# A nanobody against Cas2

The binder covers an exposed strand of Cas2, a CRISPR-associated endoribonuclease from Desulfovibrionaceae, along with the acidic loop and helix that precede it.

Target sequence: MFMSKITRHLIAYDISCDKERYKVSKILEGFGFRVQESVFECDLTTQLKGRLIAKLEHLQIETGFVSIYPLGSHKPKDIGNAPPRINENYSFVI

Starting nanobody: QVQLQESGGGLVQAGGSLRLSCAASGQISSIKAMGWFRQAPGKEREFVALINRRVGRTYYADSVQGRFTISRDNAETTVYLQMNSLKPEDTAVYYCAALKYLIRYVGSPPDYWGQGTQVTVSS

Modelled complex:
């Protein structure tokens, strides 16, 4: 019996065009949760990762960069007055 | 299909300068960024510099900060790496690279590579 492995990812973007930035953020909201102004955490299987990347590629963004960092299963550590993390055990099923 | 052709490598004394060029040909409209990686003998290929092809935003590895400058021509088909204040540790094969998307899964390679050009910095 095999289960899909879920890997936590940090996804950061730096995009100067407002329209492009909005489209990226809307895609990411479907896969995870915003943790900073331009940073999301997404818990992804290989299949969900492939779907996320394909959606981002389809946007053909030109005014910035999206970077996807696989973090494994480790919890992040916050410094300062970071908001509480919500749904740390959250899993996408799409 | 995109082809990348580097030029400008060579031998230079420490403290000297070189300028590398990389000309892109083929379906270049599909390229969103171009840049440089390098590989020293016995080491893994490492990022050096990248330029967003359309808007010109630049990115540099910490090890070359303030010494190297990436730029592009007006036609956006050629990128340059101006390397100043060269050190022996800059000795490597320098590879031009190109990206089809401004989306990086960290650890994944660029979409296209050039053939490489040798840079040797002597003491």
């Amino acid at each position: 019996m095999f289960m899909s492995k879920i890997t936590r990812h940090l996804i950061a973007y730096d995009i100067s065009c407002d329209k492009e930035r909005y489209k990226v953020s809307k895609i990411l909201e479907g896969f995870g949760f915003r943790v900073q102004e331009s940073v999301f955490e997404c818990d992804l299987t290989t299949q969900l990762k492939g779907r996320l990347i394909a959606k981002l590629e389809h946007l053909q963004i030109e005014t910035g960069f999206v970077s996807i960092y696989p973090l494994g299963s480790h919890k992040p550590k916050d410094i300062g007055n970071a908001p509480p993390r919500i749904n740390e055990n959250y899993s996408f099923v799409i | 299909q995109v082809q990348l052709q580097e030029s400008g490598g060579g031998l230079v004394q420490a403290g000297g300068s070189l300028r590398l060029s990389c000309a892109a040909s083929g379906q270049i409209s599909s390229i969103k960024a171009m840049g440089w990686f390098r590989q020293a003998p016995g080491k893994e290929r490492e990022f050096v510099a990248l330029i967003n092809r359309r808007v010109g935003r630049t990115y540099y590895a910490d090890s070359v900060q303030g010494r190297f400058t990436i730029s592009r021509d007006n036609a956006e088909t050629t990128v340059y790496l101006q390397m100043n204040s060269l050190k022996p540790e800059d000795t490597a094969v320098y590879y031009c690279a190109a990206l089809k998307y401004l989306i990086r899964y960290v650890g994944s390679p660029p979409d296209y590579w050039g053939q490489g050009t040798q840079v040797t910095v002597s003491s």

Numbering runs sequentially along each chain, without an antibody scheme. Every structure and binding effect here is predicted rather than measured.

The binder's CDR3 pairs backbone to backbone with target V66 and I68, while CDR2 and CDR1 meet the stretch from target Q60 to F65. Changes always refer to the binder. Each variant is built on and compared with the baseline, the best design so far.

## CDR2 and the paired stretch of CDR3

How do V55I, Y101W and L102I rate together?

Result: Very harmful, most likely. In the baseline, V55 of CDR2 touches target T63. In CDR3, Y101 lies against target E57, and L102 nestles among target I61, E62, G64 and F65. Added bulk or altered branching may spoil these fits, but no reliable pose emerges to show which.

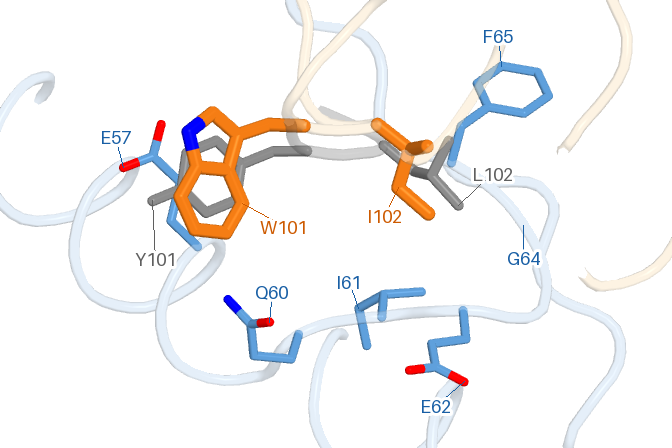
L102I and Y101W near target E57, I61 and F65, with old side chains gray, new ones orange and target residues blue. The close-ups each come from a single predicted structure, whose polar contacts are dashed; the discussion ignores those that don't recur across predictions.

Is binding impaired by R57K, Y101F and R104S?

Result: No, it is predicted to improve, and this becomes the baseline. K57 in CDR2 keeps the salt bridge to target D14, and F101 still meets target E57. S104 in CDR3 gives up arginine's hydrogen bonds to target S67 and Y69 but preserves the backbone pairing. Binder Y105 trades target H9 for I53, V106 gains target P70, and K32 loses its salt bridge to target E62. A small serine may let the loop settle, though the credit cannot be divided.

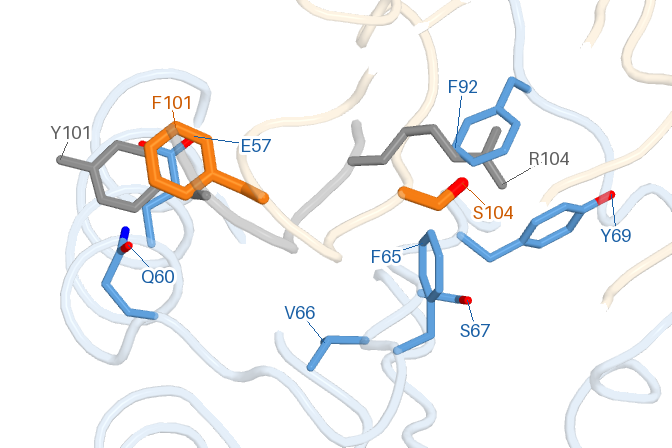
R104S and Y101F near target E57, F65, S67 and Y69.

Does the variant with N52K, F101E and S104H lose or gain affinity?

Result: It is predicted to lose a great deal, with no dependable pose. N52 in CDR2 normally hydrogen-bonds to the backbone of target E62, which a long lysine may not manage. Glutamate at 101 could repel target E57, and histidine enlarges a side chain beside target F65.

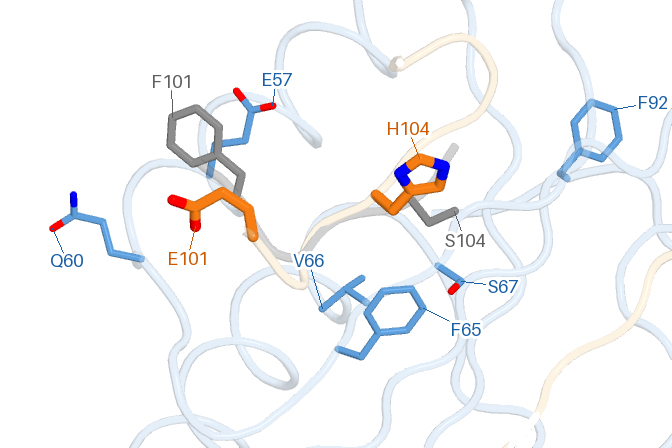
S104H and F101E near target E57, F65 and S67.

Compared with the baseline, is affinity gained or lost with L50P, R54P and V55H?

Result: Lost, heavily, in the prediction. These CDR2 residues ordinarily cover target F65, form a salt bridge with target E62 and touch target T63, respectively. The prolines remove a charge and backbone hydrogen-bond donors, and might distort the loop. The placement is too uncertain to tell.

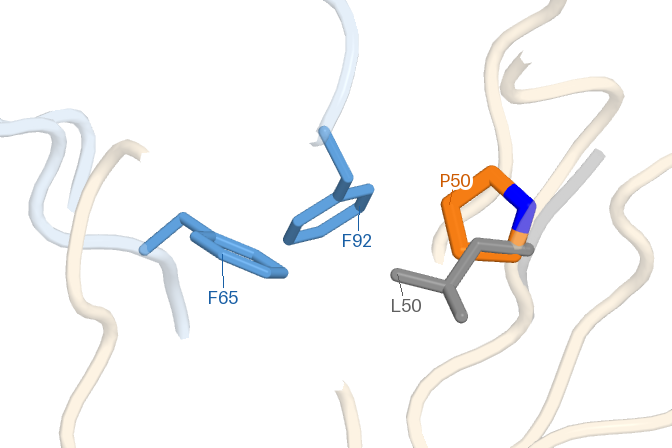
L50P near target F65 and F92, with the variant laid onto the baseline pose.

What would you expect from L102F, I103Y and S104L?

Result: Expect much weaker binding, and no trustworthy pose. All three enlarge the CDR3 stretch that pairs with the target strand, including I103, which rests on target L56 and E57. Crowding is a plausible cause.

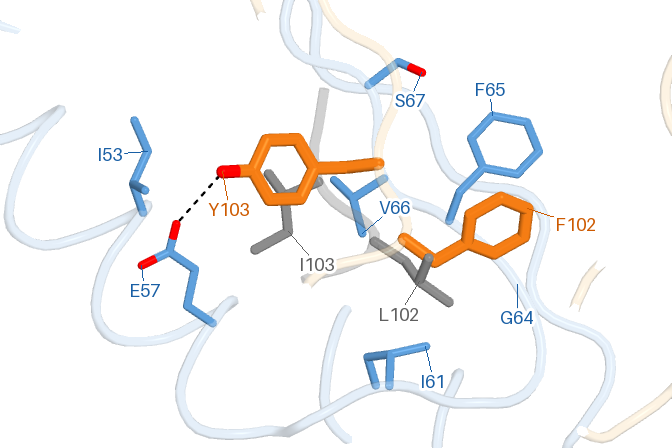
L102F and I103Y near target I53, E57, I61 and F65.

## The flanks of CDR3, with CDR1

How does F101Y rate on its own?

Result: Neutral, most likely, so F101 stays. Either ring lies against target E57, although the pose shifts and binder Y105 leaves target I68. The hydroxyl seems to matter little, suggesting that the earlier gain owes more to R57K, R104S or both.

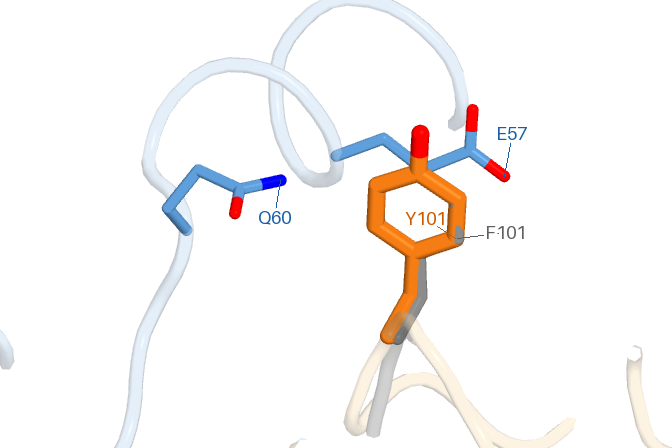
F101Y near target E57 and Q60, with the old binder laid onto the new pose.

Is binding impaired by G107F?

Result: Yes, it is predicted to weaken. Neither residue at this CDR3 position touches the target consistently, yet the pose moves. The contacts offer no explanation; perhaps the loop needs glycine's backbone freedom.

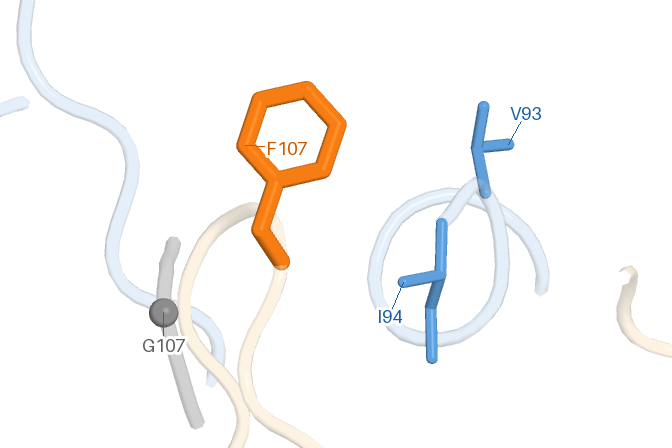
G107F with target V93 and I94.

Does combining K32N, V55E and I103R lose or gain affinity?

Result: The predicted loss is large, and no clear pose remains. K32 in CDR1 hydrogen-bonds to target Q60 and lies against E62, which a shorter asparagine may not reach. The other changes put charges where nonpolar side chains meet target T63 and L56. Any of them could be responsible.

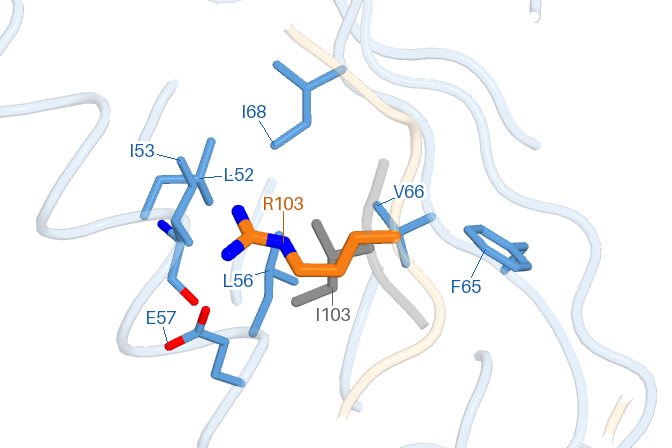
I103R near target I53, L56 and E57, with the variant laid onto the baseline pose.

Is affinity gained or lost with V106D?

Result: Neither; predicted affinity is conserved, and the baseline stands. Valine in CDR3 rests on target P70, whereas aspartate only grazes target K49, I68 and P70. The pose shifts and binder Y59 leaves target F65. This edge of the interface appears forgiving.

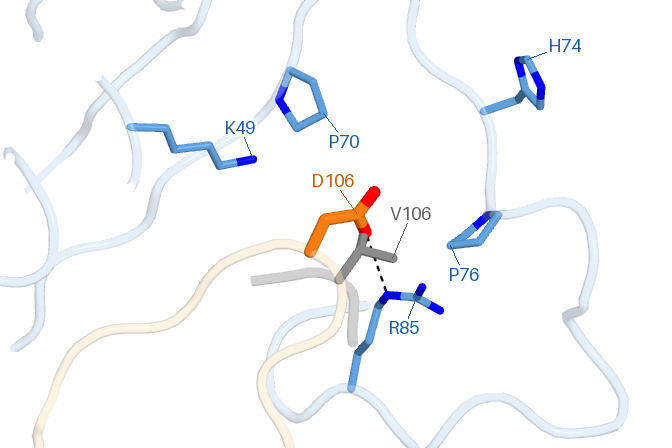
V106D near target K49 and P70, with the old binder laid onto the new pose.

What would you expect from K32M, F101L and S108D?

Result: Expect far weaker binding, with the pose unresolved. Methionine cannot replace lysine's hydrogen bond to target Q60, and leucine removes the ring beside target E57. S108 in CDR3 has no lasting target contact to lose. The separate effects are unknown.

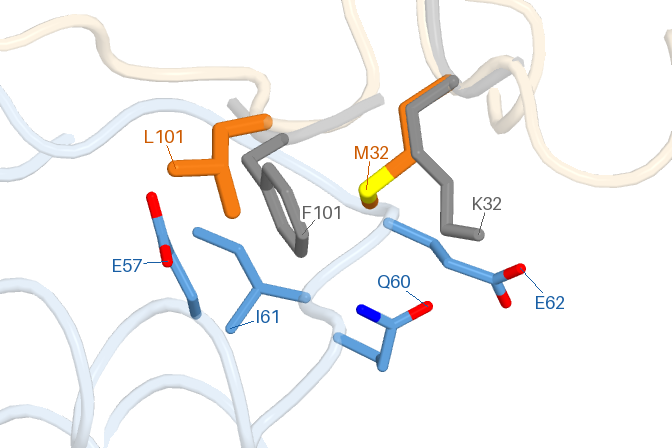
K32M and F101L near target E57, Q60 and E62, with the variant laid onto the baseline pose.

## The L102 site and the far side of CDR3

How do F101Y, L102F and S104V rate together?

Result: Harmful, most likely. All three positions keep their target partners and any backbone pairing, but the pose shifts. Binder K32 regains its salt bridge to target E62, I103 reaches target V66, and Y105 swaps target I53 for H9. Meanwhile, CDR2 loses target T63 and the salt bridge to target D14. Accommodating the larger side chains may come at CDR2's expense.

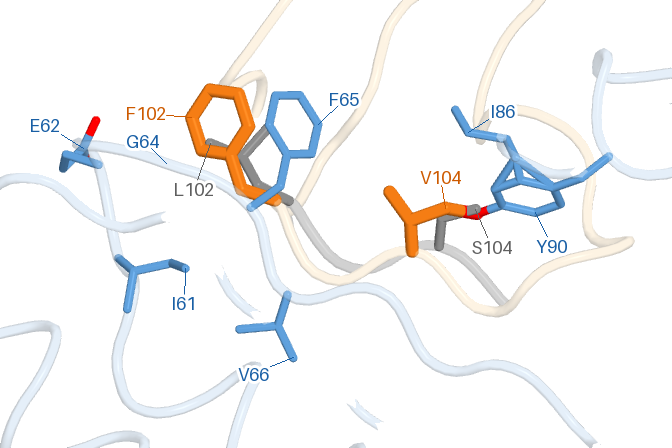
L102F and S104V near target I61, G64, F65 and V66.

Is binding impaired by G107P?

Result: Yes, the prediction is weaker binding. Proline, like glycine, makes no sustained contact, but neighboring V106 loses target P70. With both phenylalanine and proline unfavorable, position 107 probably matters through loop shape.

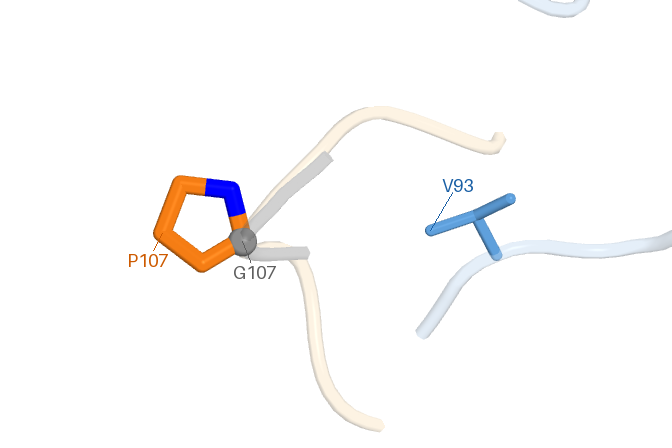
G107P with target V93.

Does L102F alone lose or gain affinity?

Result: It loses a great deal of predicted affinity, and no convincing pose forms. Leucine's place between target I61 and F65 may suit a rigid ring poorly. The ring does fit alongside F101Y and S104V, at a smaller cost, so its surroundings seem to matter.

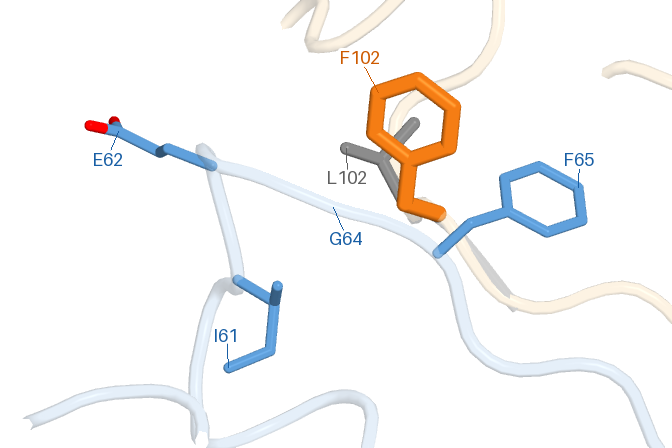
L102F near target I61, E62, G64 and F65.

Is affinity gained or lost with L99E, G107H and P110I?

Result: A steep loss is predicted, without a settled pose. All three sit in CDR3, but only L99 normally holds a target contact, with F65. A charge against that ring could be costly, as could reshaping the loop at 107 and 110.

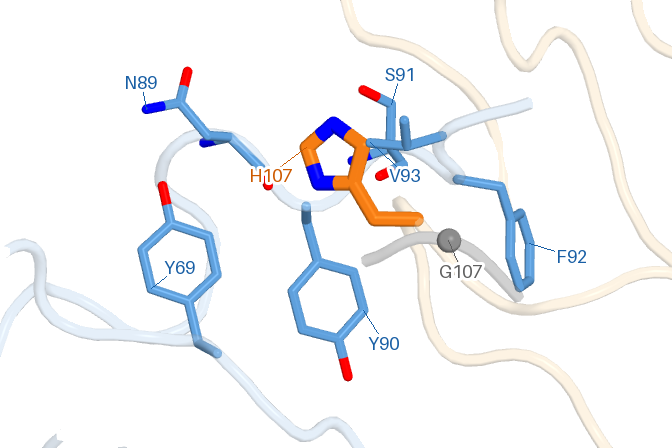
G107H near target Y69, F92 and V93, with the variant laid onto the baseline pose.

What would you expect from L102I alone?

Result: Expect much weaker binding; the pose becomes unreliable. Isoleucine matches leucine's size but branches nearer the backbone, so the site by target I61 and F65 apparently selects for shape. This change could by itself account for the first variant's outcome.

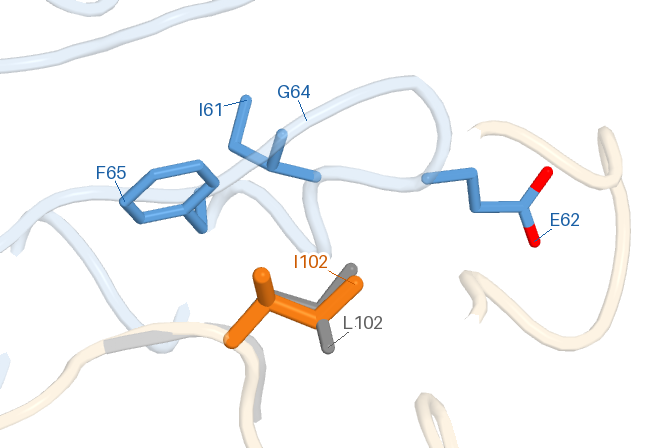
L102I near target I61, E62, G64 and F65.

How does S108N rate?

Result: Beneficial, most likely, and it joins the baseline. The pose shifts, but neither serine nor asparagine holds a target contact, so the contacts leave the gain unexplained.

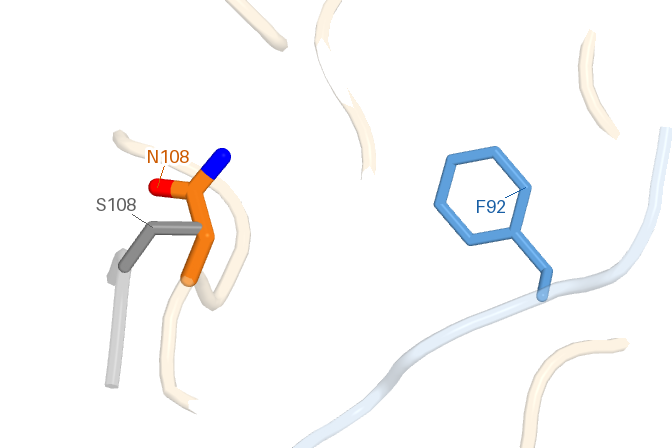
S108N with target F92.

## Beside the target's loop and helix

Is binding impaired by N52L?

Result: No, it is predicted to be enhanced, and the change is carried forward. Leucine exchanges the hydrogen bond to target E62's backbone for packing against target T63 and F65. As the pose adjusts, binder K32 packs against target Q60 and recovers its salt bridge to E62. Nonpolar cover seems worth more here than the hydrogen bond.

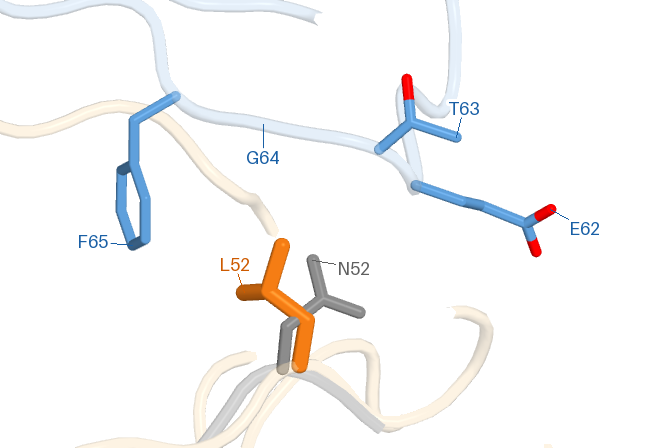
N52L near target E62, T63 and F65.

Does F101I lose or gain affinity?

Result: It loses predicted affinity, so F101 remains. Isoleucine still touches target E57, and in the shifted pose binder I103 also reaches target I68. A flat ring probably lies along the glutamate side chain better than a branched group does.

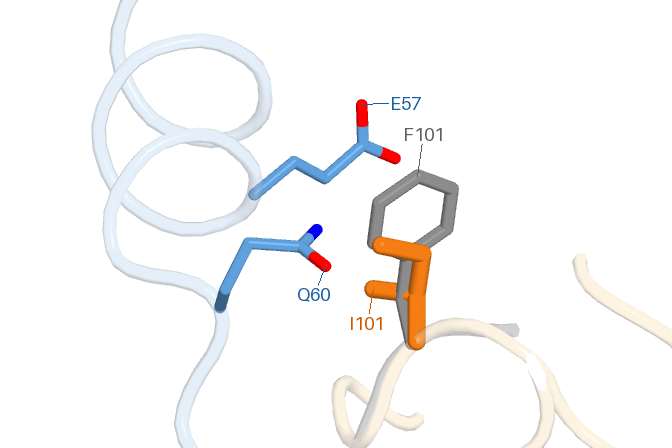
F101I near target E57 and Q60.

## What this target wants

The best design carries N52L, R57K, Y101F, R104S and S108N, and its predicted binding is far better than the starting design's.

Final sequence: QVQLQESGGGLVQAGGSLRLSCAASGQISSIKAMGWFRQAPGKEREFVALILRRVGKTYYADSVQGRFTISRDNAETTVYLQMNSLKPEDTAVYYCAALKFLISYVGNPPDYWGQGTQVTVSS

In its confidently modelled interface, target F92 is also enclosed by binder L50, S104 and framework residues F37 and F47.

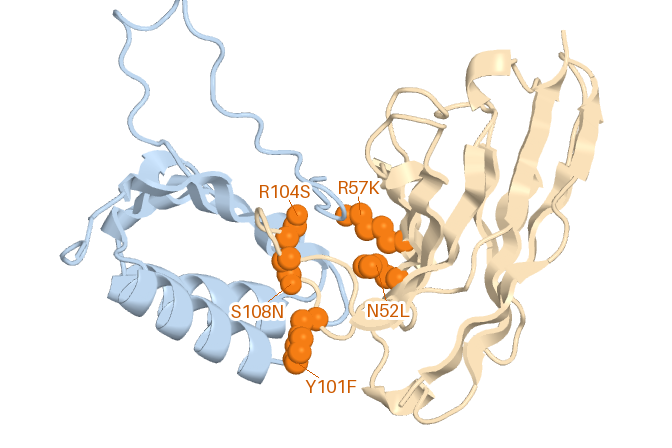
The final complex, target pale blue and binder pale orange, with side chains that differ from the start as orange spheres.

The predictions favor a CDR3 that pairs with target V66 and I68, with leucine specifically at 102 and phenylalanine or tyrosine at 101. The best design keeps nonpolar I103 against the target helix and a small serine at 104, although neither position is tested alone.

Target F65 is the hydrophobic hub, covered by binder L50, L52, Y59, L99 and L102. Around it, binder K32 and R54 meet target E62, and K57 meets target D14. Position 106 tolerates aspartate, and asparagine is preferred to serine at 108.

The predictions argue against replacing L102 or G107, and against isoleucine at 101. Evidence from combined changes also cautions against prolines in CDR2, extra bulk along the paired strand, and charges in place of nonpolar contacts near target F65 and L56.